# Side-chain recognition between a minibinder and a DUF4377 protein

The target is a DUF4377 domain-containing protein from Bacteroidota, possibly one domain of a longer chain: MIKFLKTTKILFATLALLAFFTSCEKTEQPIKLRVNQFKQTAVAVGPIMTLSIQKETQIGTQNWTPLYGDIVGFEYQPGYIYDLLVTEVEILNPPADGSQKGYQLKQILTKTKVSSNDNFTLDLKLNDTIFVKGSLSAGYNILEQVDIDCSNLCTDFNNLLQSNAVKIRGKFTLNSNGSIKLIELTTD

The starting design is an 85-residue minibinder: NSANTKMPPDQFLQYLFDLLVKLYAKIDKKEAKGEPGVKEAEKKLEELLKVYAYFRDQKKKNPDEPLDFSKQRPFLKEVIKAINQ

Modelled complex:
């Protein structure tokens, strides 16, 4: 048992190391990604926050897509829009017909600081999933990861969160202290 | 849909891969610190590798169909707990 478990860890570490070397080969075509100034809410097994990206021809549109995993080698900093060059890497695929890949950072093409007027939108409630925690008295946050400064909308926010609304969205700006300032609420 | 049980194949496999990396890192930290629970976490890692392979194969069979992880959801919640403790 112990030898088998150690062998499994050694095999996993070896496969990860080999995948790193193979990802340096010329067989991978690079992909251009744009990364938004702030992470977005998303639902996987449960509620999470993800990088918010635009891939290739999506870049420059109004639509952003959640990325369900980190970009290897990329140190994300909120408050910047990034243009990245990434490669797809096959990491846990000994069989030749492997199909799933992660992204590995090849180059930061641009890193542009956003202005105080730049905003982003987050889903705060989507169907039975509520991303907001806390209360009017204790302060609100998203998934215990980011504090919400509800500003002059605190009462409206509290009322909407207690309502039967199916979808709640917030428009925000990023504060210098890392909290997000609520500037607009919408519901559908 | 109210309880997410399906995801697009590339997104779900990327999510599972991220869980593998995080669980491996957690095990490595526990071993380095002499913390209890290494064997239990290693068993979860072995099972998560099987789950990843299973869904990779499902994507291969039906590349455009969302992957249904409803049966694996309790196990994946336990993996998330192990990563975060």
């Amino acid at each position: 048992m112990i030898k088998f478990l150690k062998t499994t860890k050694i095999l996993f570490a070896t496969l990860a190391l080999l995948a790193f070397f193979t990802s340096c080969e010329k067989t991978e075509q690079p992909i251009k990604l744009r990364v938004n100034q702030f992470k977005q809410t998303a639902v996987a097994v449960g509620p999470i926050m993800t990088l918010s990206i635009q891939k290739e021809t999506q870049i420059g549109t109004q639509n952003w897509t959640p990325l369900y995993g980190d970009i290897v080698g990329f140190e994300y900093q909120p408050g910047y829009i990034y243009d990245l060059l990434v490669t797809e890497v096959e990491i846990l695929n000994p069989p030749a017909d492997g199909s799933q890949k992660g992204y590995q950072l090849k180059q930061i093409l641009t890193k542009t600081k956003v202005s105080s007027n730049d905003n982003f939108t987050l889903d705060l409630k989507l169907n039975d999933t509520i991303f907001v925690k806390g209360s009017l008295s204790a302060g609100y946050n998203i998934l215990e990861q980011v504090d919400i400064d509800c500003s002059n909308l605190c009462t409206d926010f509290n009322n909407l969160l207690q309502s039967n609304a199916v979808k709640i969205r917030g428009k925000f700006t990023l504060n210098s202290n890392g909290s997000i300032k609520l500037i607009e609420l919408t519901t559908d | 849909n109210s309880a997410n049980t399906k995801m697009p194949p590339d997104q779900f496999l990327q999510y599972l891969f991220d869980l593998l990396v995080k669980l491996y890192a957690k095990i490595d930290k526990k071993e380095a610190k002499g913390e209890p629970g290494v064997k239990e976490a290693e068993k979860k890692l072995e099972e998560l590798l099987k789950v990843y392979a299973y869904f990779r194969d499902q994507k291969k069979k039906n590349p455009d169909e969302p992957l249904d992880f409803s049966k694996q959801r309790p196990f994946l919640k336990e993996v998330i707990k192990a990563i975060n403790q």

The binder has three helices. Helix 1 lies against target loop residues including Y68, I91 and L92, and helix 2 reaches target N93, D97 and S99. Helix 3 and the loop before it gather around target V45.

Each candidate carries one swap and is compared with the parent, the best design so far. All structures and effects are computed, and none has been confirmed by experiment.

## I80->L

The binder is changed by I80->L in helix 3, where isoleucine rests on target V45. What follows for predicted binding is severe impairment, and no reliable pose emerges. Leucine is the same size but branches differently, so shape probably matters here.

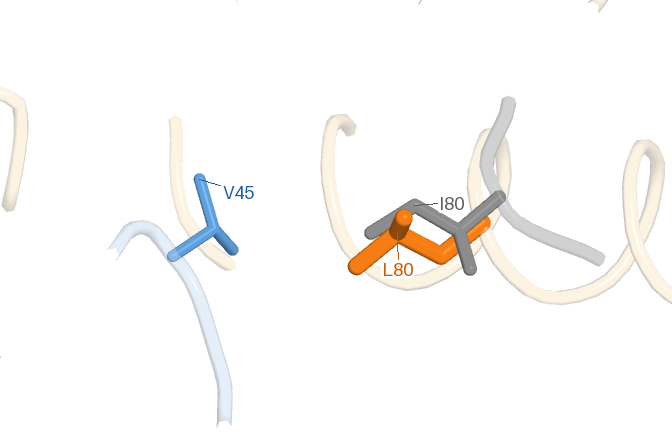
I80->L beside target V45, with the old side chain gray, the new one orange and target residues blue. Throughout, dashed lines are the polar contacts of just the one model drawn; some don't hold up in repeat predictions, and the text doesn't count them.

## Q11->H

The swap Q11->H replaces a helix 1 glutamine that lies against target Y68. The predicted outcome is an improvement, and this candidate becomes the parent.

Histidine keeps the contact, and its flat ring may suit the tyrosine better. The binder also shifts: its D18 hydrogen-bonds to the backbone of target D70, and its K22 forms a salt bridge with that aspartate. Contacts with target V43, L67 and Q100 are lost, so the effect may reach beyond the ring.

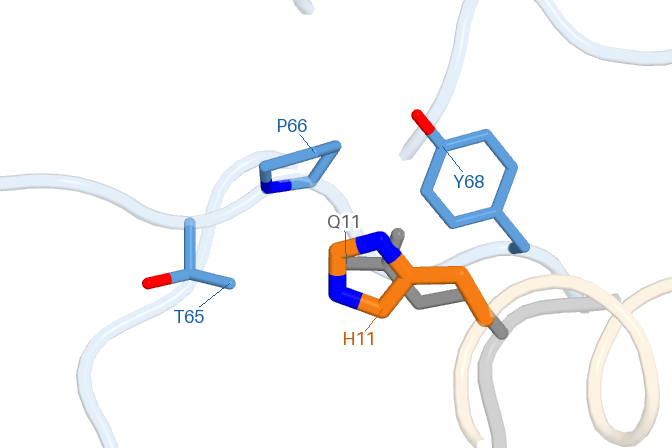
Q11->H with target T65, P66 and Y68.

## Q14->F

In helix 1, Q14->F removes a glutamine that touches target Y68 and hydrogen-bonds to its backbone. Computed against the parent, the result is negative for binding. In a shifted pose, phenylalanine reaches target L67, Y68, G69, K101 and G102, but the wider contact apparently cannot repay the missing hydrogen bond.

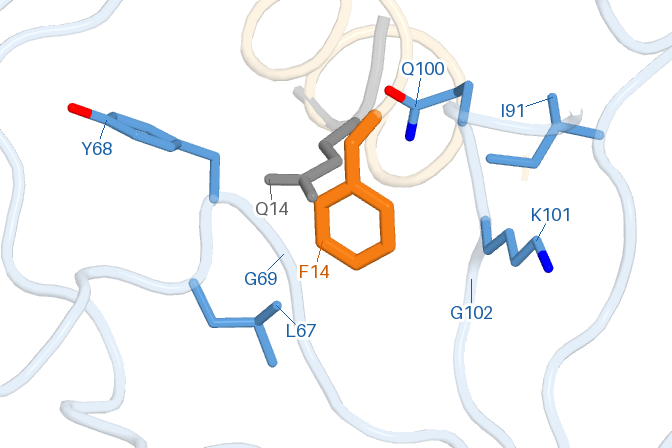
Q14->F among target L67, Y68, G69, K101 and G102.

## F69->M

Binder F69, in the loop before helix 3, leans on target V45. The modelled binding verdict on F69->M is much worse, with no dependable placement on the target. A flexible methionine may fail to supply the firm surface of a ring.

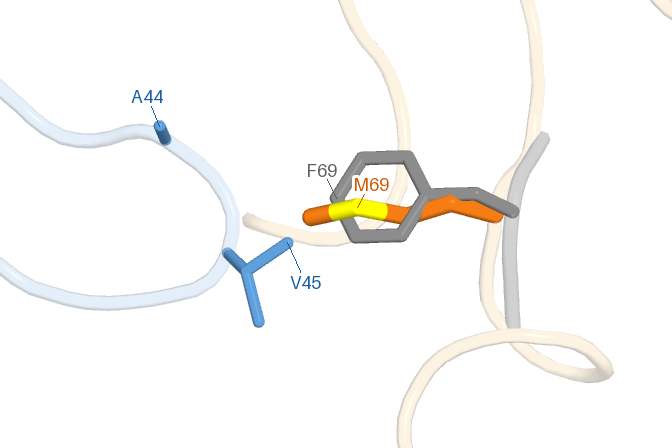
F69->M laid onto the parent's pose, near target A44 and V45.

## F69->Y

F69->Y adds a hydroxyl to the same ring beside target V45. Predicted affinity is reduced. Tyrosine retains that contact and hydrogen-bonds to the backbone of target A44, but the binder moves, and helix 1 loses polar links to target Y68 and D70. The new bond may come at the expense of the overall fit.

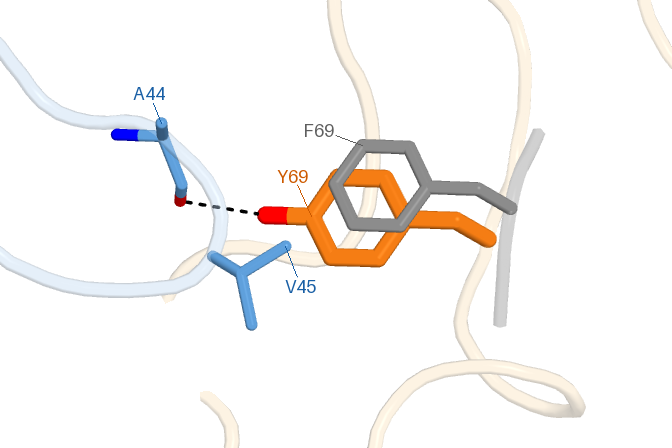
F69->Y with target A44 and V45.

## Q14->M

The binder is changed by Q14->M, replacing the amide that bonds to the backbone of target Y68. What follows is impaired binding in the prediction. Methionine touches target L67, Y68 and G69 without that bond, which is the likely cost. The altered pose also drops the hydrogen bond and salt bridge to target D70.

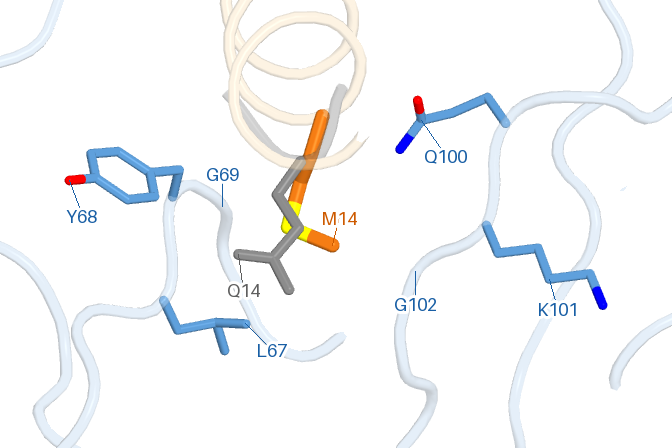
Q14->M near target L67, Y68 and G69.

## Q14->L

Q14->L puts a branched hydrocarbon in place of the glutamine at target Y68. The expected outcome for binding is a decline. Leucine meets the same residues as methionine, and the shifted binder loses its salt bridge to target D70. Three different nonpolar shapes fall short, which suggests that the amide's hydrogen bond is what counts.

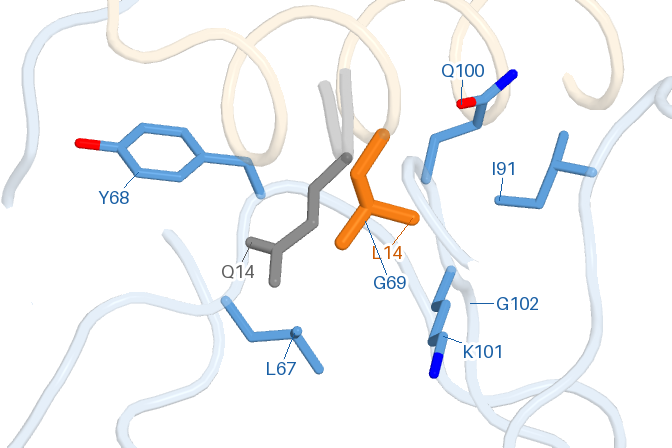
Q14->L near target L67, Y68 and G69.

## L76->W

L76->W enlarges a helix 3 residue that contacts target V45. Computed against the parent, it is strongly negative for binding, and the pose is uncertain. The indole is probably too bulky for a place where several binder side chains converge on one valine.

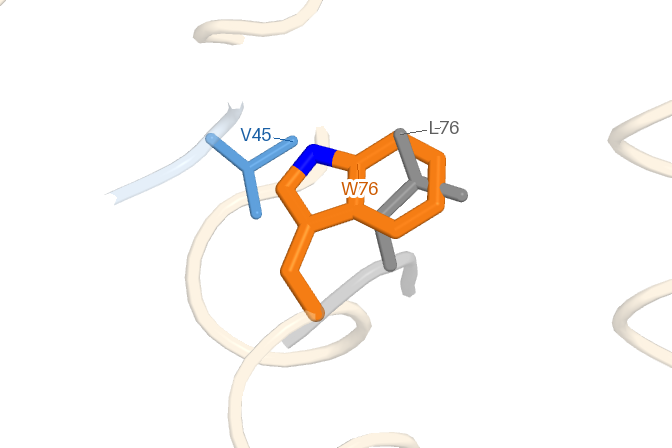
L76->W beside target V45.

## D10->Y

Binder D10, in helix 1, makes no lasting contact with the target. The predicted verdict on D10->Y is sharply worsened binding, without a trustworthy pose. The contacts do not explain this result.

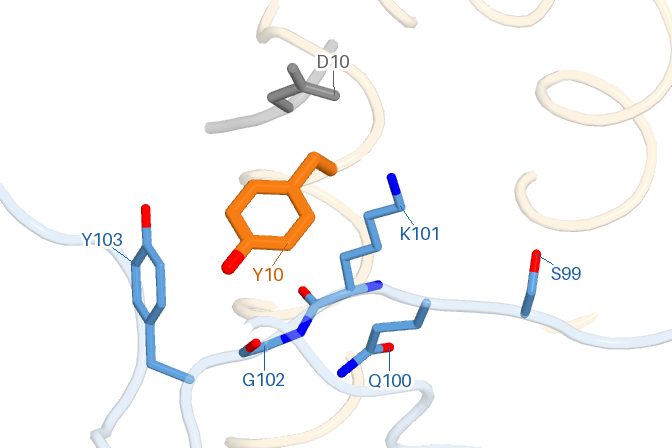
D10->Y with target S99 through Y103.

## R73->H

R73->H shortens a helix 3 side chain that both touches target V45 and hydrogen-bonds to its backbone. Modelled affinity is greatly reduced. Histidine still touches the valine but makes no bond, probably for lack of reach. The binder also shifts, losing its hydrogen bond and salt bridge to target D70.

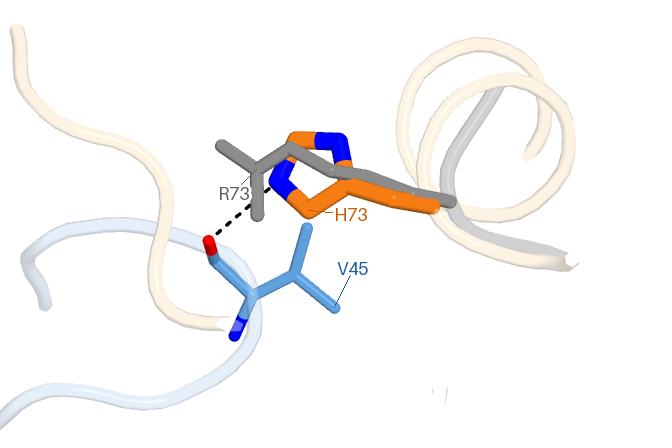
R73->H beside target V45.

## R56->D

The binder is changed by R56->D in helix 2, reversing the charge of a residue that only grazes target P95 in the parent. What follows for predicted binding is enhancement, and the swap joins H11 in the new parent. Aspartate hydrogen-bonds to target S99. A short acceptor appears to suit this loop's serine better than a long, loosely engaged arginine does.

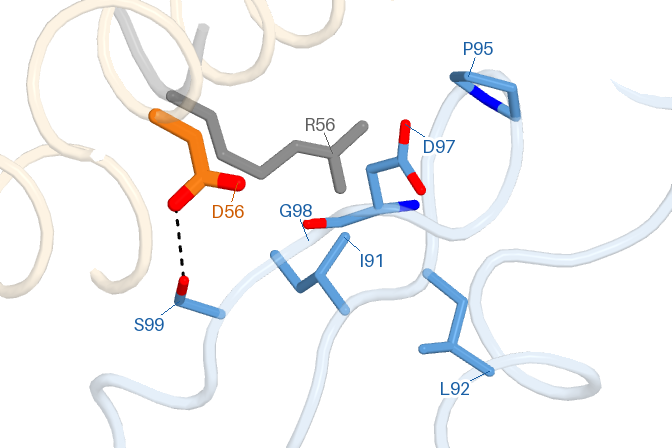
R56->D with target P95, D97, G98 and S99.

## A53->F

A53->F places a large ring on helix 2, where alanine just brushes target N93. The computed outcome for binding is a steep decline, and no convincing complex results. There may be too little room between the helix and the target loop.

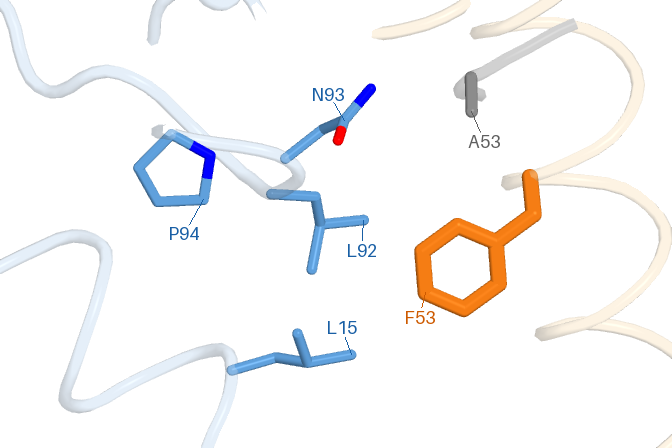
A53->F near target L92, N93 and P94.

## F17->Y

F17->Y adds a hydroxyl to a helix 1 ring nestled among target V89, I91, K101 and G102. Computed against the parent, the result is strongly positive for binding, and Y17 is carried forward with H11 and D56.

Tyrosine hydrogen-bonds to target E90 and the backbone of I91, while lying against I91, L92, Q100 and K101. The gain plausibly comes from finding polar partners while keeping an aromatic contact. As the pose adjusts, binder H11, Y15 and L20 gain contacts with target P66, Y68 and L92, respectively. Binder Y15 loses its backbone bond to target Y68. The hydrogen bond and salt bridge to target D70 also go, so they seem dispensable.

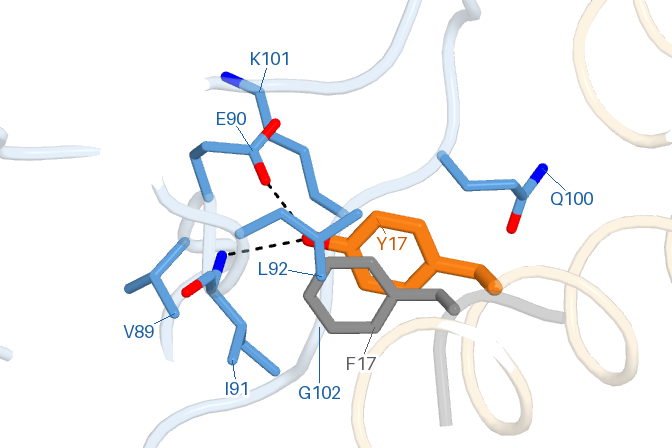
F17->Y among target E90, I91, L92, Q100 and K101.

## F69->W

F69->W enlarges the binder's loop ring at target V45. The verdict on predicted binding is that it worsens. Tryptophan covers target A44 and V45, but binder R73 no longer presses on the valine, and binder N4 loses its bond to the A44 backbone. The larger ring may disturb neighbouring contacts.

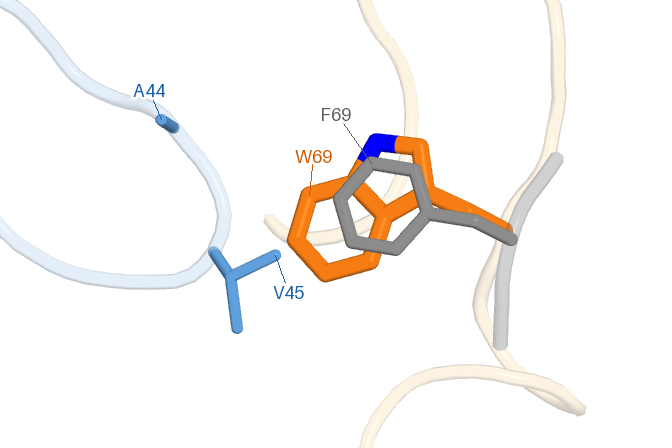
F69->W with target A44 and V45.

## K77->L

K77->L replaces a helix 3 lysine that makes only glancing contact with target V45. Expected affinity is essentially unchanged, and the parent stays. Leucine does settle against the valine, but extra contact here seems to add little.

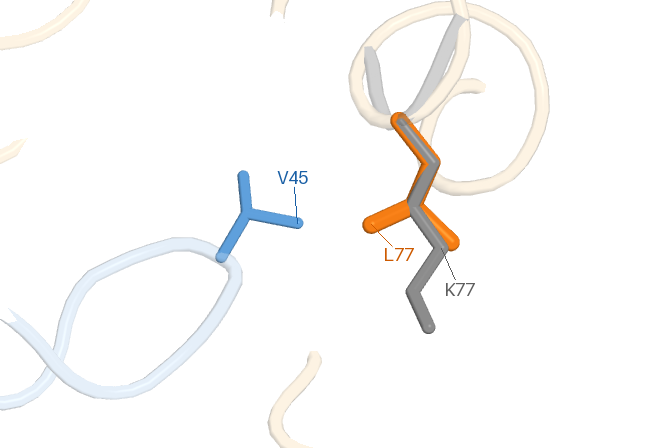
K77->L beside target V45, with the parent laid onto the new pose.

## What the target asks of a binder

The best design combines Q11->H, F17->Y and R56->D. Its predicted binding is far better than that of the starting design, and its interface is modelled with confidence.

Its sequence is: NSANTKMPPDHFLQYLYDLLVKLYAKIDKKEAKGEPGVKEAEKKLEELLKVYAYFDDQKKKNPDEPLDFSKQRPFLKEVIKAINQ

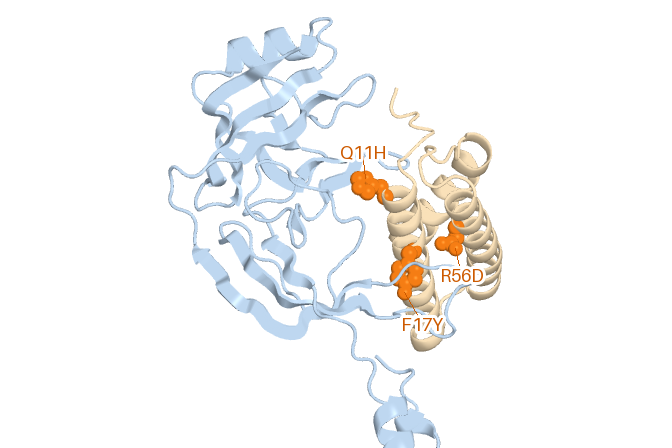
The whole complex, with the target pale blue, the binder pale orange and the side chains from Q11->H, F17->Y and R56->D as orange spheres.

The predictions favor a close fit around target V45, made by binder F69, L76 and I80, with R73 reaching the backbone. Every swap tried at these four positions lowers predicted binding, even a change of branching or an added hydroxyl. Binder position 77 accepts either lysine or leucine.

Along the target's loops, they favor polar groups with well-placed partners. Binder Q14 bonds to the backbone of target Y68, with H11 resting on the same residue. Binder Y17 bonds to target E90 and I91, and binder D56 to target S99.

The swaps to avoid, on these predictions, are nonpolar replacements for binder Q14, bulky rings at positions 53 and 76, and tyrosine at position 10. Touching more of this target appears less useful than matching its shape and hydrogen-bonding groups.